# Designing a minibinder against a C39 family peptidase

The target, a C39 family peptidase from *Romeriopsis navalis*: MTSKLPFHKQETPYSCVPACLRMVLLSYGKDISEQTLREACDSTPLRTDALKAIDAARALGFLRSHKATLSTKEAREIINDAVYPIIFLNLLPIDGIKVAHAMVLQNLDDKTVQVINPLCGERHIPRTPFEVAWAMMRNLAILVL

The starting minibinder: LSEEDIKMLREIVKKMPAVVKKYPNKSALEQMRIIVKNLSDEQLDLFVEVFFMAAEGTLSPSELN

Structure prediction before any mutation:
């Protein structure tokens, strides 16, 4: 079963988590606007609280949604089951910009990582700088299940 | 978070929507670039820390009006 995650560009500079949630929900056939998700997550200009994003997913029927710390092996296993984690990166190692950002993890192989950046679309990042960027945020992920 | 941190966060919170309002025709990426250029390195360090605290579930949003 091959399904392409549709890309939906984030609507504000601080709505990366709702935008990622929108794309993950769409992978399950739930088409919900970013605005609805910003409201459900109680988003602020500082960012979205991950616990509120998890609560929003649970309210939509994804009752096993939770926060996790994932190894790359665990992330591969989850993706093999067609679950796409929302991950948190410090962009300094990959873009030279000291900014925390959320992306959807689509694939992870030995040399590269495929993510969807809600600011600009699909991106391939070399494995080593990706791992540094994710480790700076303690390999934090949101799983929508 | 210290009192100085909270004052700095209030400055950051004011700047982000102001950029969106001033440049409504620019993309979210372009708006983010402008926001980042307008913040000091110390402000960026704090913003990243607060983002992580929020993602981890350890931030109290009521303190950040």
């Amino acid at each position: 079963m091959t399904s392409k995650l549709p890309f939906h560009k984030q609507e504000t500079p601080y709505s990366c988590v709702p935008a990622c949630l929108r794309m993950v929900l769409l992978s399950y056939g739930k088409d919900i606007s970013e605005q609805t998700l910003r409201e459900a997550c109680d988003s602020t200009p500082l960012r979205t609280d991950a616990l509120k994003a998890i609560d929003a997913a649970r309210a939509l029927g994804f009752l096993r949604s939770h926060k996790a710390t994932l190894s790359t092996k665990e992330a591969r296993e989850i993706i093999n089951d067609a679950v796409y984690p929302i991950i948190f990166l410090n962009l300094l190692p990959i873009d030279g910009i000291k900014v925390a950002h959320a992306m959807v993890l689509q694939n992870l192989d030995d040399k590269t990582v495929q993510v969807i950046n809600p600011l600009c679309g699909e991106r391939h990042i070399p494995r080593t700088p990706f791992e540094v960027a994710w480790a700076m945020m303690r390999n934090l992920a949101i799983l929508v299940l | 978070l210290s009192e100085e941190d909270i004052k700095m966060l209030r400055e950051i919170v004011k700047k982000m929507p102001a950029v969106v309002k001033k440049y409504p025709n620019k993309s979210a990426l372009e708006q983010m670039r402008i926001i980042v250029k307008n913040l000091s390195d110390e402000q960026l360090d704090l913003f990243v820390e607060v983002f992580f605290m929020a993602a981890e579930g350890t931030l109290s949003p009521s303190e950040l009006n």

The site combines target loops around Pro13, Leu46 and Lys98 with a surface formed by Cys16, Phe88, Ala100, His101 and Met137. All structures and binding effects here are computed, not measured. Each design mutates the parent, meaning the best binder so far.

## Design 1: arginine in place of Ala54

The predicted effect on binding is neutral. Binder Ala54, in helix 3, shares a backbone hydrogen bond with target Ala50. Arginine keeps it, touches target Asp49, and hydrogen-bonds to Thr44 and the backbones of Leu46 and Arg47. Burying polar groups costs hydration, which may offset these additions. The parent stays.

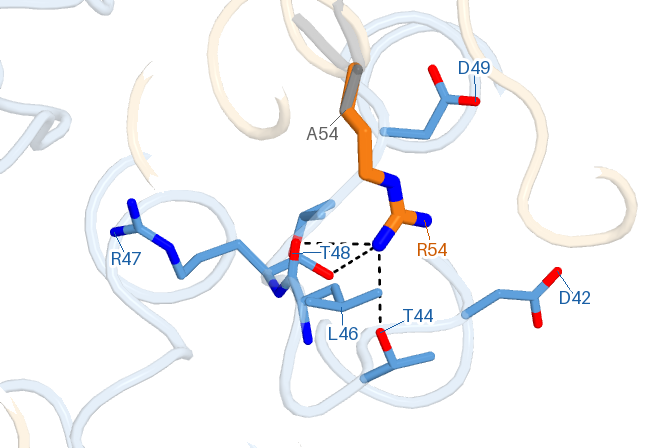
Arginine in place of Ala54 near target Thr44, Leu46, Arg47 and Asp49, with the old side chain gray, the new orange and target residues blue. Each close-up shows one of several predicted models, with close polar atoms joined by dashes; some don't hold up in repeat predictions, and the text doesn't count them.

## Design 2: lysine, tryptophan and aspartate in place of Pro17, Ala28 and Val36

These mutations weaken predicted binding and are dropped. Lys17 still meets target Pro45, but Trp28 trades target Gln10 and Thr12 for Leu91, His101 and Leu119. Asp36 leaves target Val99 for Ile97 and the Lys98 backbone. Binder Met16 and Val20 lose their contacts, suggesting a shifted fit.

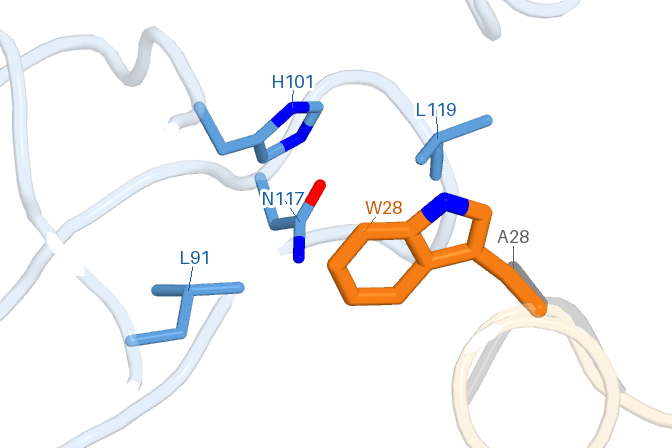
Tryptophan in place of Ala28 near target Leu91, His101 and Leu119, with the old binder laid onto the new pose.

## Design 3: isoleucine in place of Val50

According to the prediction, the binder holds the target about as well as before. Valine only grazes target Leu46 and isoleucine finds no lasting partner, so little seems at stake. Valine stays.

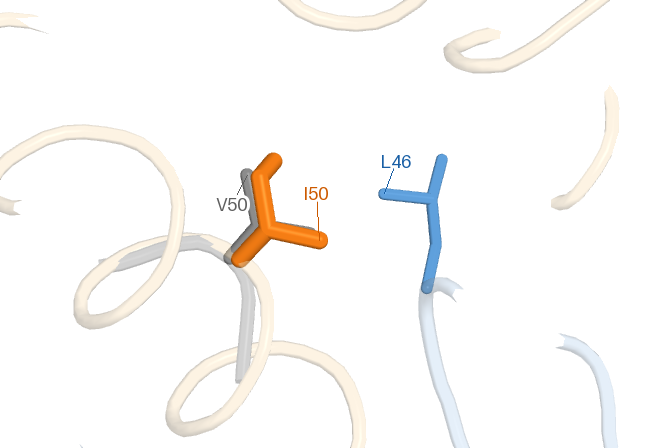
Isoleucine in place of Val50 beside target Leu46.

## Design 4: proline in place of Ala55

The takeaway is that predicted binding deteriorates. Alanine rests against target Phe88, whereas the mutant cannot be placed reliably. Proline lacks an amide hydrogen and probably distorts helix 3, so alanine stays.

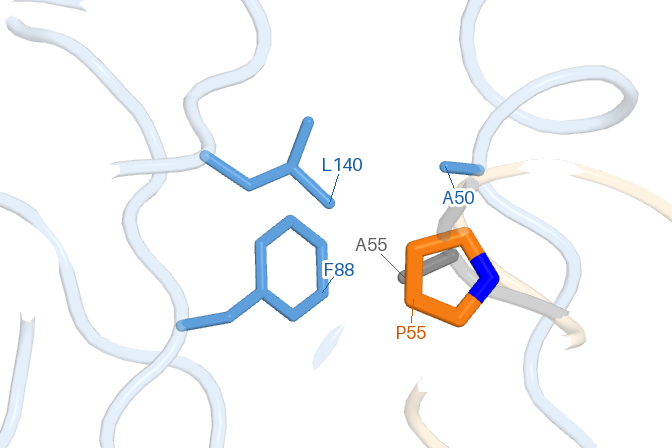
Proline in place of Ala55 near target Ala50, Phe88 and Leu140.

## Design 5: leucine, tyrosine and methionine in place of Val13, Asp41 and Phe51

The computed effect on binding is unfavorable. Leu13 keeps target Pro45 and Leu46, but Tyr41 gives up the salt bridge to target Lys98. Phe51 nestles among target Cys16, Arg47, Phe88, Ala100, His101 and Met137, while methionine reaches only Ala100. Either loss could be responsible, and the parent stays.

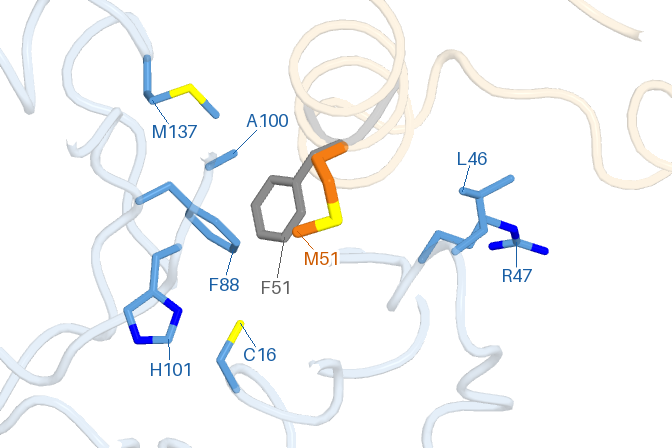
Methionine in place of Phe51 among target Cys16, Phe88, Ala100, His101 and Met137.

## Design 6: isoleucine, leucine and methionine in place of Met16, Val48 and Leu59

This combination greatly weakens predicted binding and is discarded. In the parent, Met16 lies against target Tyr14 and Pro45, Val48 against target Lys98, Val99 and Ala100, and Leu59 brushes target Asp49. The mutant has no dependable placement, and no single mutation can be blamed.

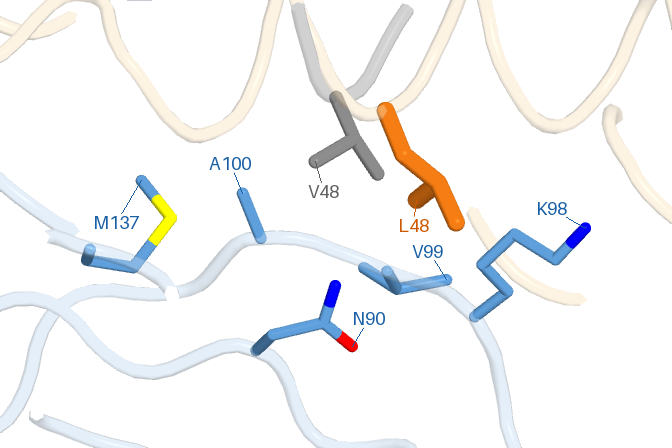
Leucine in place of Val48 near target Lys98, Val99 and Ala100, laid onto the parent's pose.

## Design 7: phenylalanine in place of Leu64

The prediction has the binder no better or worse at holding the target. Both side chains touch target Leu46 from the binder's terminal loop, and binder Ala54 gains target Arg47. Either hydrophobic shape apparently serves, and leucine stays.

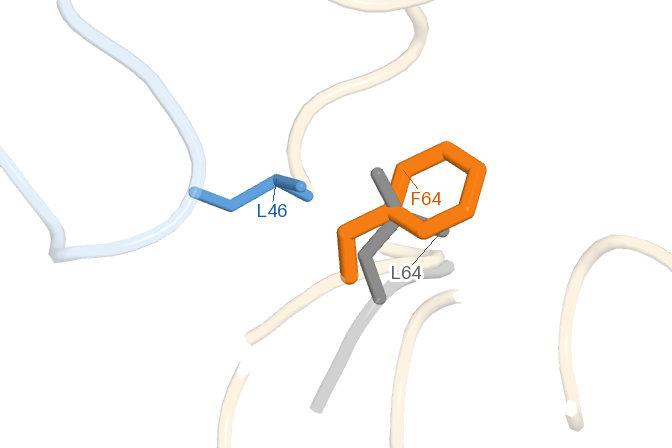
Phenylalanine in place of Leu64 beside target Leu46.

## Design 8: aspartate in place of Met16

Here predicted binding deteriorates sharply, and no trustworthy complex emerges. Methionine reaches from helix 1 to target Tyr14 and Pro45. A short, negatively charged side chain probably suits those rings poorly. The mutation is dropped.

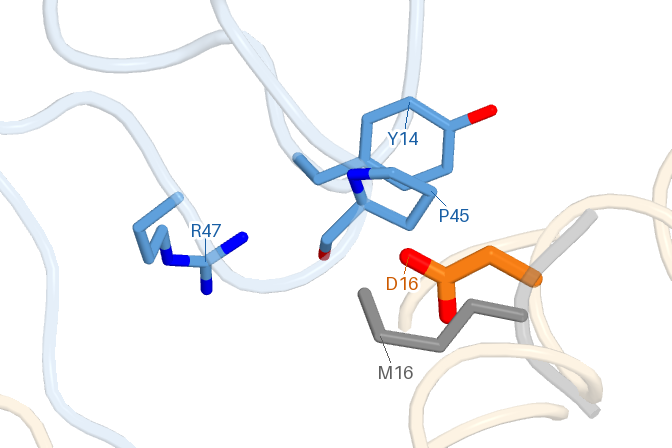
Aspartate in place of Met16 near target Tyr14 and Pro45, laid onto the parent's pose.

## Design 9: tyrosine in place of Phe47

The modelled effect on binding is neutral. Tyrosine keeps the ring's contact with target Leu46, and binder Val20 picks up target Tyr14. The added hydroxyl seems to matter little, and the parent stays.

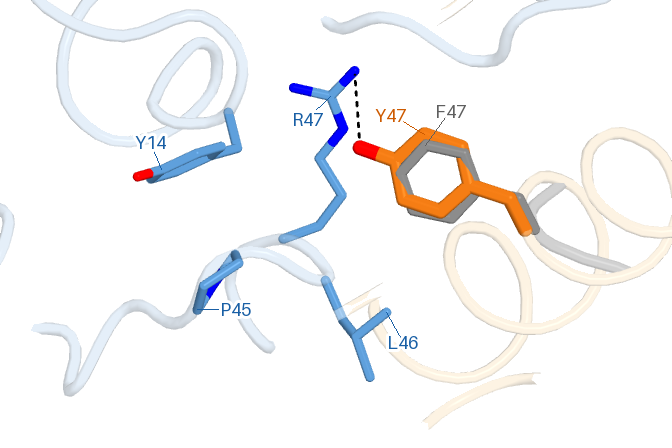
Tyrosine in place of Phe47 near target Tyr14, Pro45 and Leu46.

## Design 10: lysine in place of Phe47

This mutation improves predicted binding and gives a new parent. Lysine gives up the contact with target Leu46 and has no stable partner. However, binder Met16 now reaches target Leu46, binder Val20 meets target Tyr14, and binder Ala54 meets target Arg47. Removing the ring may let its neighbors settle, though the last two contacts also appear in neutral designs.

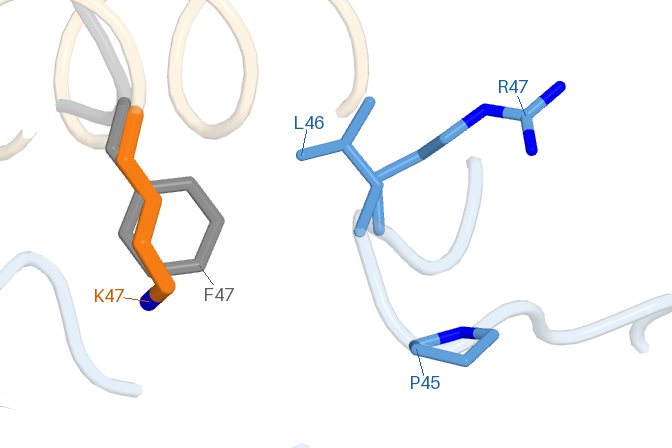
Lysine in place of Phe47 near target Pro45, Leu46 and Arg47.

## Design 11: methionine, isoleucine and leucine in place of Lys47, Val48 and Pro61

According to the prediction, the binder becomes worse at holding the target. Met47, like lysine, has no regular partner, Ile48 keeps valine's contacts, and Leu61 gains target Leu46 and Arg47. Meanwhile, binder Asp45, Ala54 and Leu64 lose packing against target Lys98, Asp49 and Arg47, respectively. The cause is unresolved, and the parent stays.

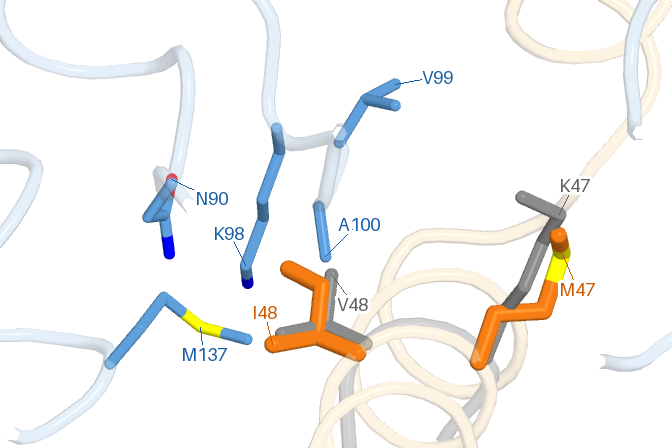
Isoleucine in place of Val48 and methionine in place of Lys47, with target Lys98, Val99 and Ala100.

## Design 12: isoleucine in place of Val48

The takeaway for this mutation alone is a steep fall in predicted binding, with no reliable placement. Valine's space against target Lys98, Val99 and Ala100 may be tight. Yet isoleucine keeps those contacts in design 11, so crowding is at most a partial explanation. Valine stays.

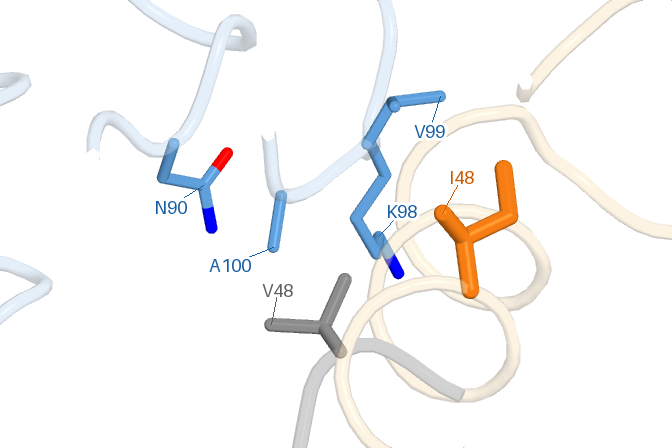
Isoleucine in place of Val48 near target Asn90, Lys98, Val99 and Ala100, laid onto the parent's pose.

## Design 13: valine, phenylalanine and isoleucine in place of Ala28, Val48 and Val50

The predicted effect on binding is strongly unfavorable, leaving the binder's position uncertain. All three mutations add bulk at existing contacts: Ala28 with target Gln10 and Thr12, Val48 with the target's Lys98 segment, and Val50 with target Leu46. Design 12 makes position 48 the likeliest cause. None is kept.

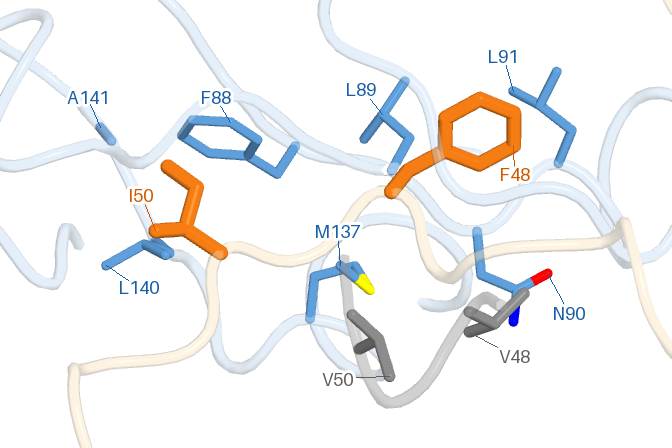
Phenylalanine in place of Val48 and isoleucine in place of Val50, laid onto the parent's pose, with target Phe88, Asn90 and Met137.

## Design 14: arginine, glutamine and arginine in place of Phe51, Glu56 and Leu59

These mutations greatly weaken computed binding, and no credible complex results. Arg51 brings charge to the largely nonpolar pocket by target Phe88. Gln56 cannot reproduce glutamate's salt bridge with target Arg138, and Arg59 replaces a leucine touching the positively charged target Arg47. Each could hurt, and all are dropped.

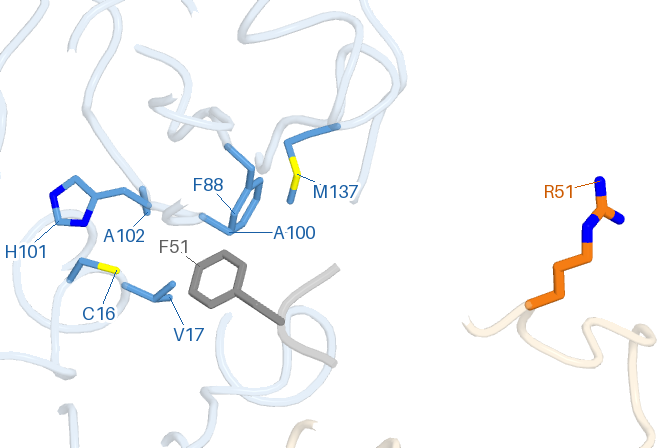
Arginine in place of Phe51 among target Cys16, Phe88, His101 and Met137, laid onto the parent's pose.

## Design 15: glutamine, asparagine and leucine in place of Met16, Pro17 and Phe52

The prediction makes the binder better at holding the target, and all three mutations carry forward. Gln16 exchanges packing against target Tyr14, Pro45 and Leu46 for a hydrogen bond to the Pro45 backbone. Unlike aspartate, glutamine is an uncharged donor with roughly methionine's reach. Asn17 only skims target Tyr14 and Pro45, where proline rested on Pro45, while Leu52 keeps target Met137 and Arg138. Binder Val20, Met32 and Ala54 shed some packing. The hydrogen bond may help, but no mutation is tested alone.

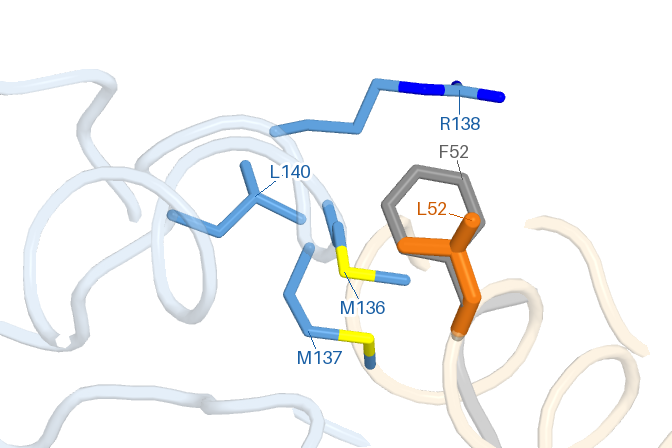
Leucine in place of Phe52 near target Met137 and Arg138.

## Design 16: isoleucine, aspartate and leucine in place of Val48, Glu56 and Pro61

Here predicted binding deteriorates. Ile48 retains valine's partners and Leu61 gains target Arg47. Asp56 keeps the salt bridge to target Arg138, though not the packing, and adds a bridge to target Lys67. As in design 11, binder Asp45 loses packing against target Lys98, although binder Leu44 gains it. Isoleucine is again a suspect, and the parent stays.

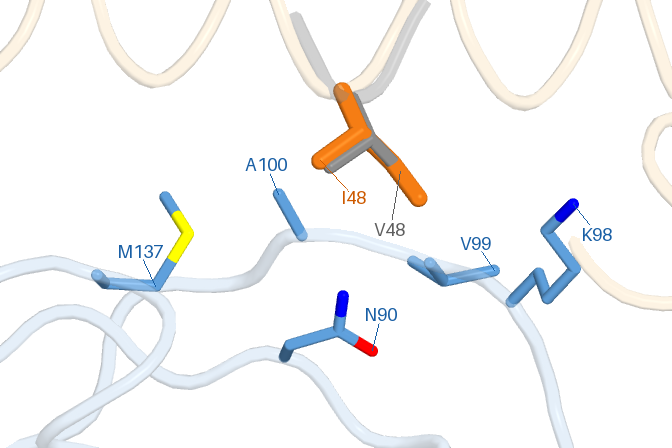
Isoleucine in place of Val48 near target Lys98, Val99 and Ala100.

## The resulting binder

Design 15 is the best overall: LSEEDIKMLREIVKKQNAVVKKYPNKSALEQMRIIVKNLSDEQLDLKVEVFLMAAEGTLSPSELN

It carries Gln16, Asn17, Lys47 and Leu52. Its predicted binding is far better than the starting binder's, and its interface is modelled with confidence.

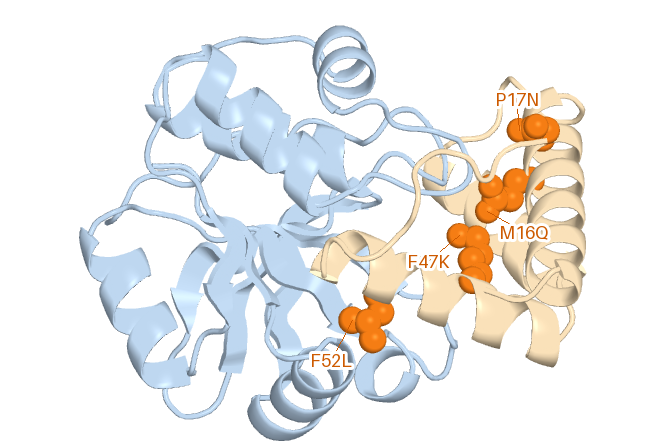
The final complex, with the target pale blue, the binder pale orange and side chains that differ from the start as orange spheres.

## What this target wants

The predictions favor an interface carried by binder helix 3. Phe51 supplies a ring for the pocket by target Phe88 and His101, Val48 a small hydrophobic group against target Val99 and Ala100, and Ala55 a compact contact with target Phe88. Leucine at 52 suffices beside target Met137. Binder Asp41 and Asp45 pair with target Lys98, and binder Glu56 with target Arg138, although these acids are only mutated in combinations.

Around the target's Pro45 and Leu46, the predictions favor lysine over an aromatic ring at binder position 47, and accommodate a neutral hydrogen-bond donor at 16. They argue against aspartate at 16, proline at 55 and anything larger than valine at 48. Replacing Phe51 also looks risky, though that evidence comes from combined mutations.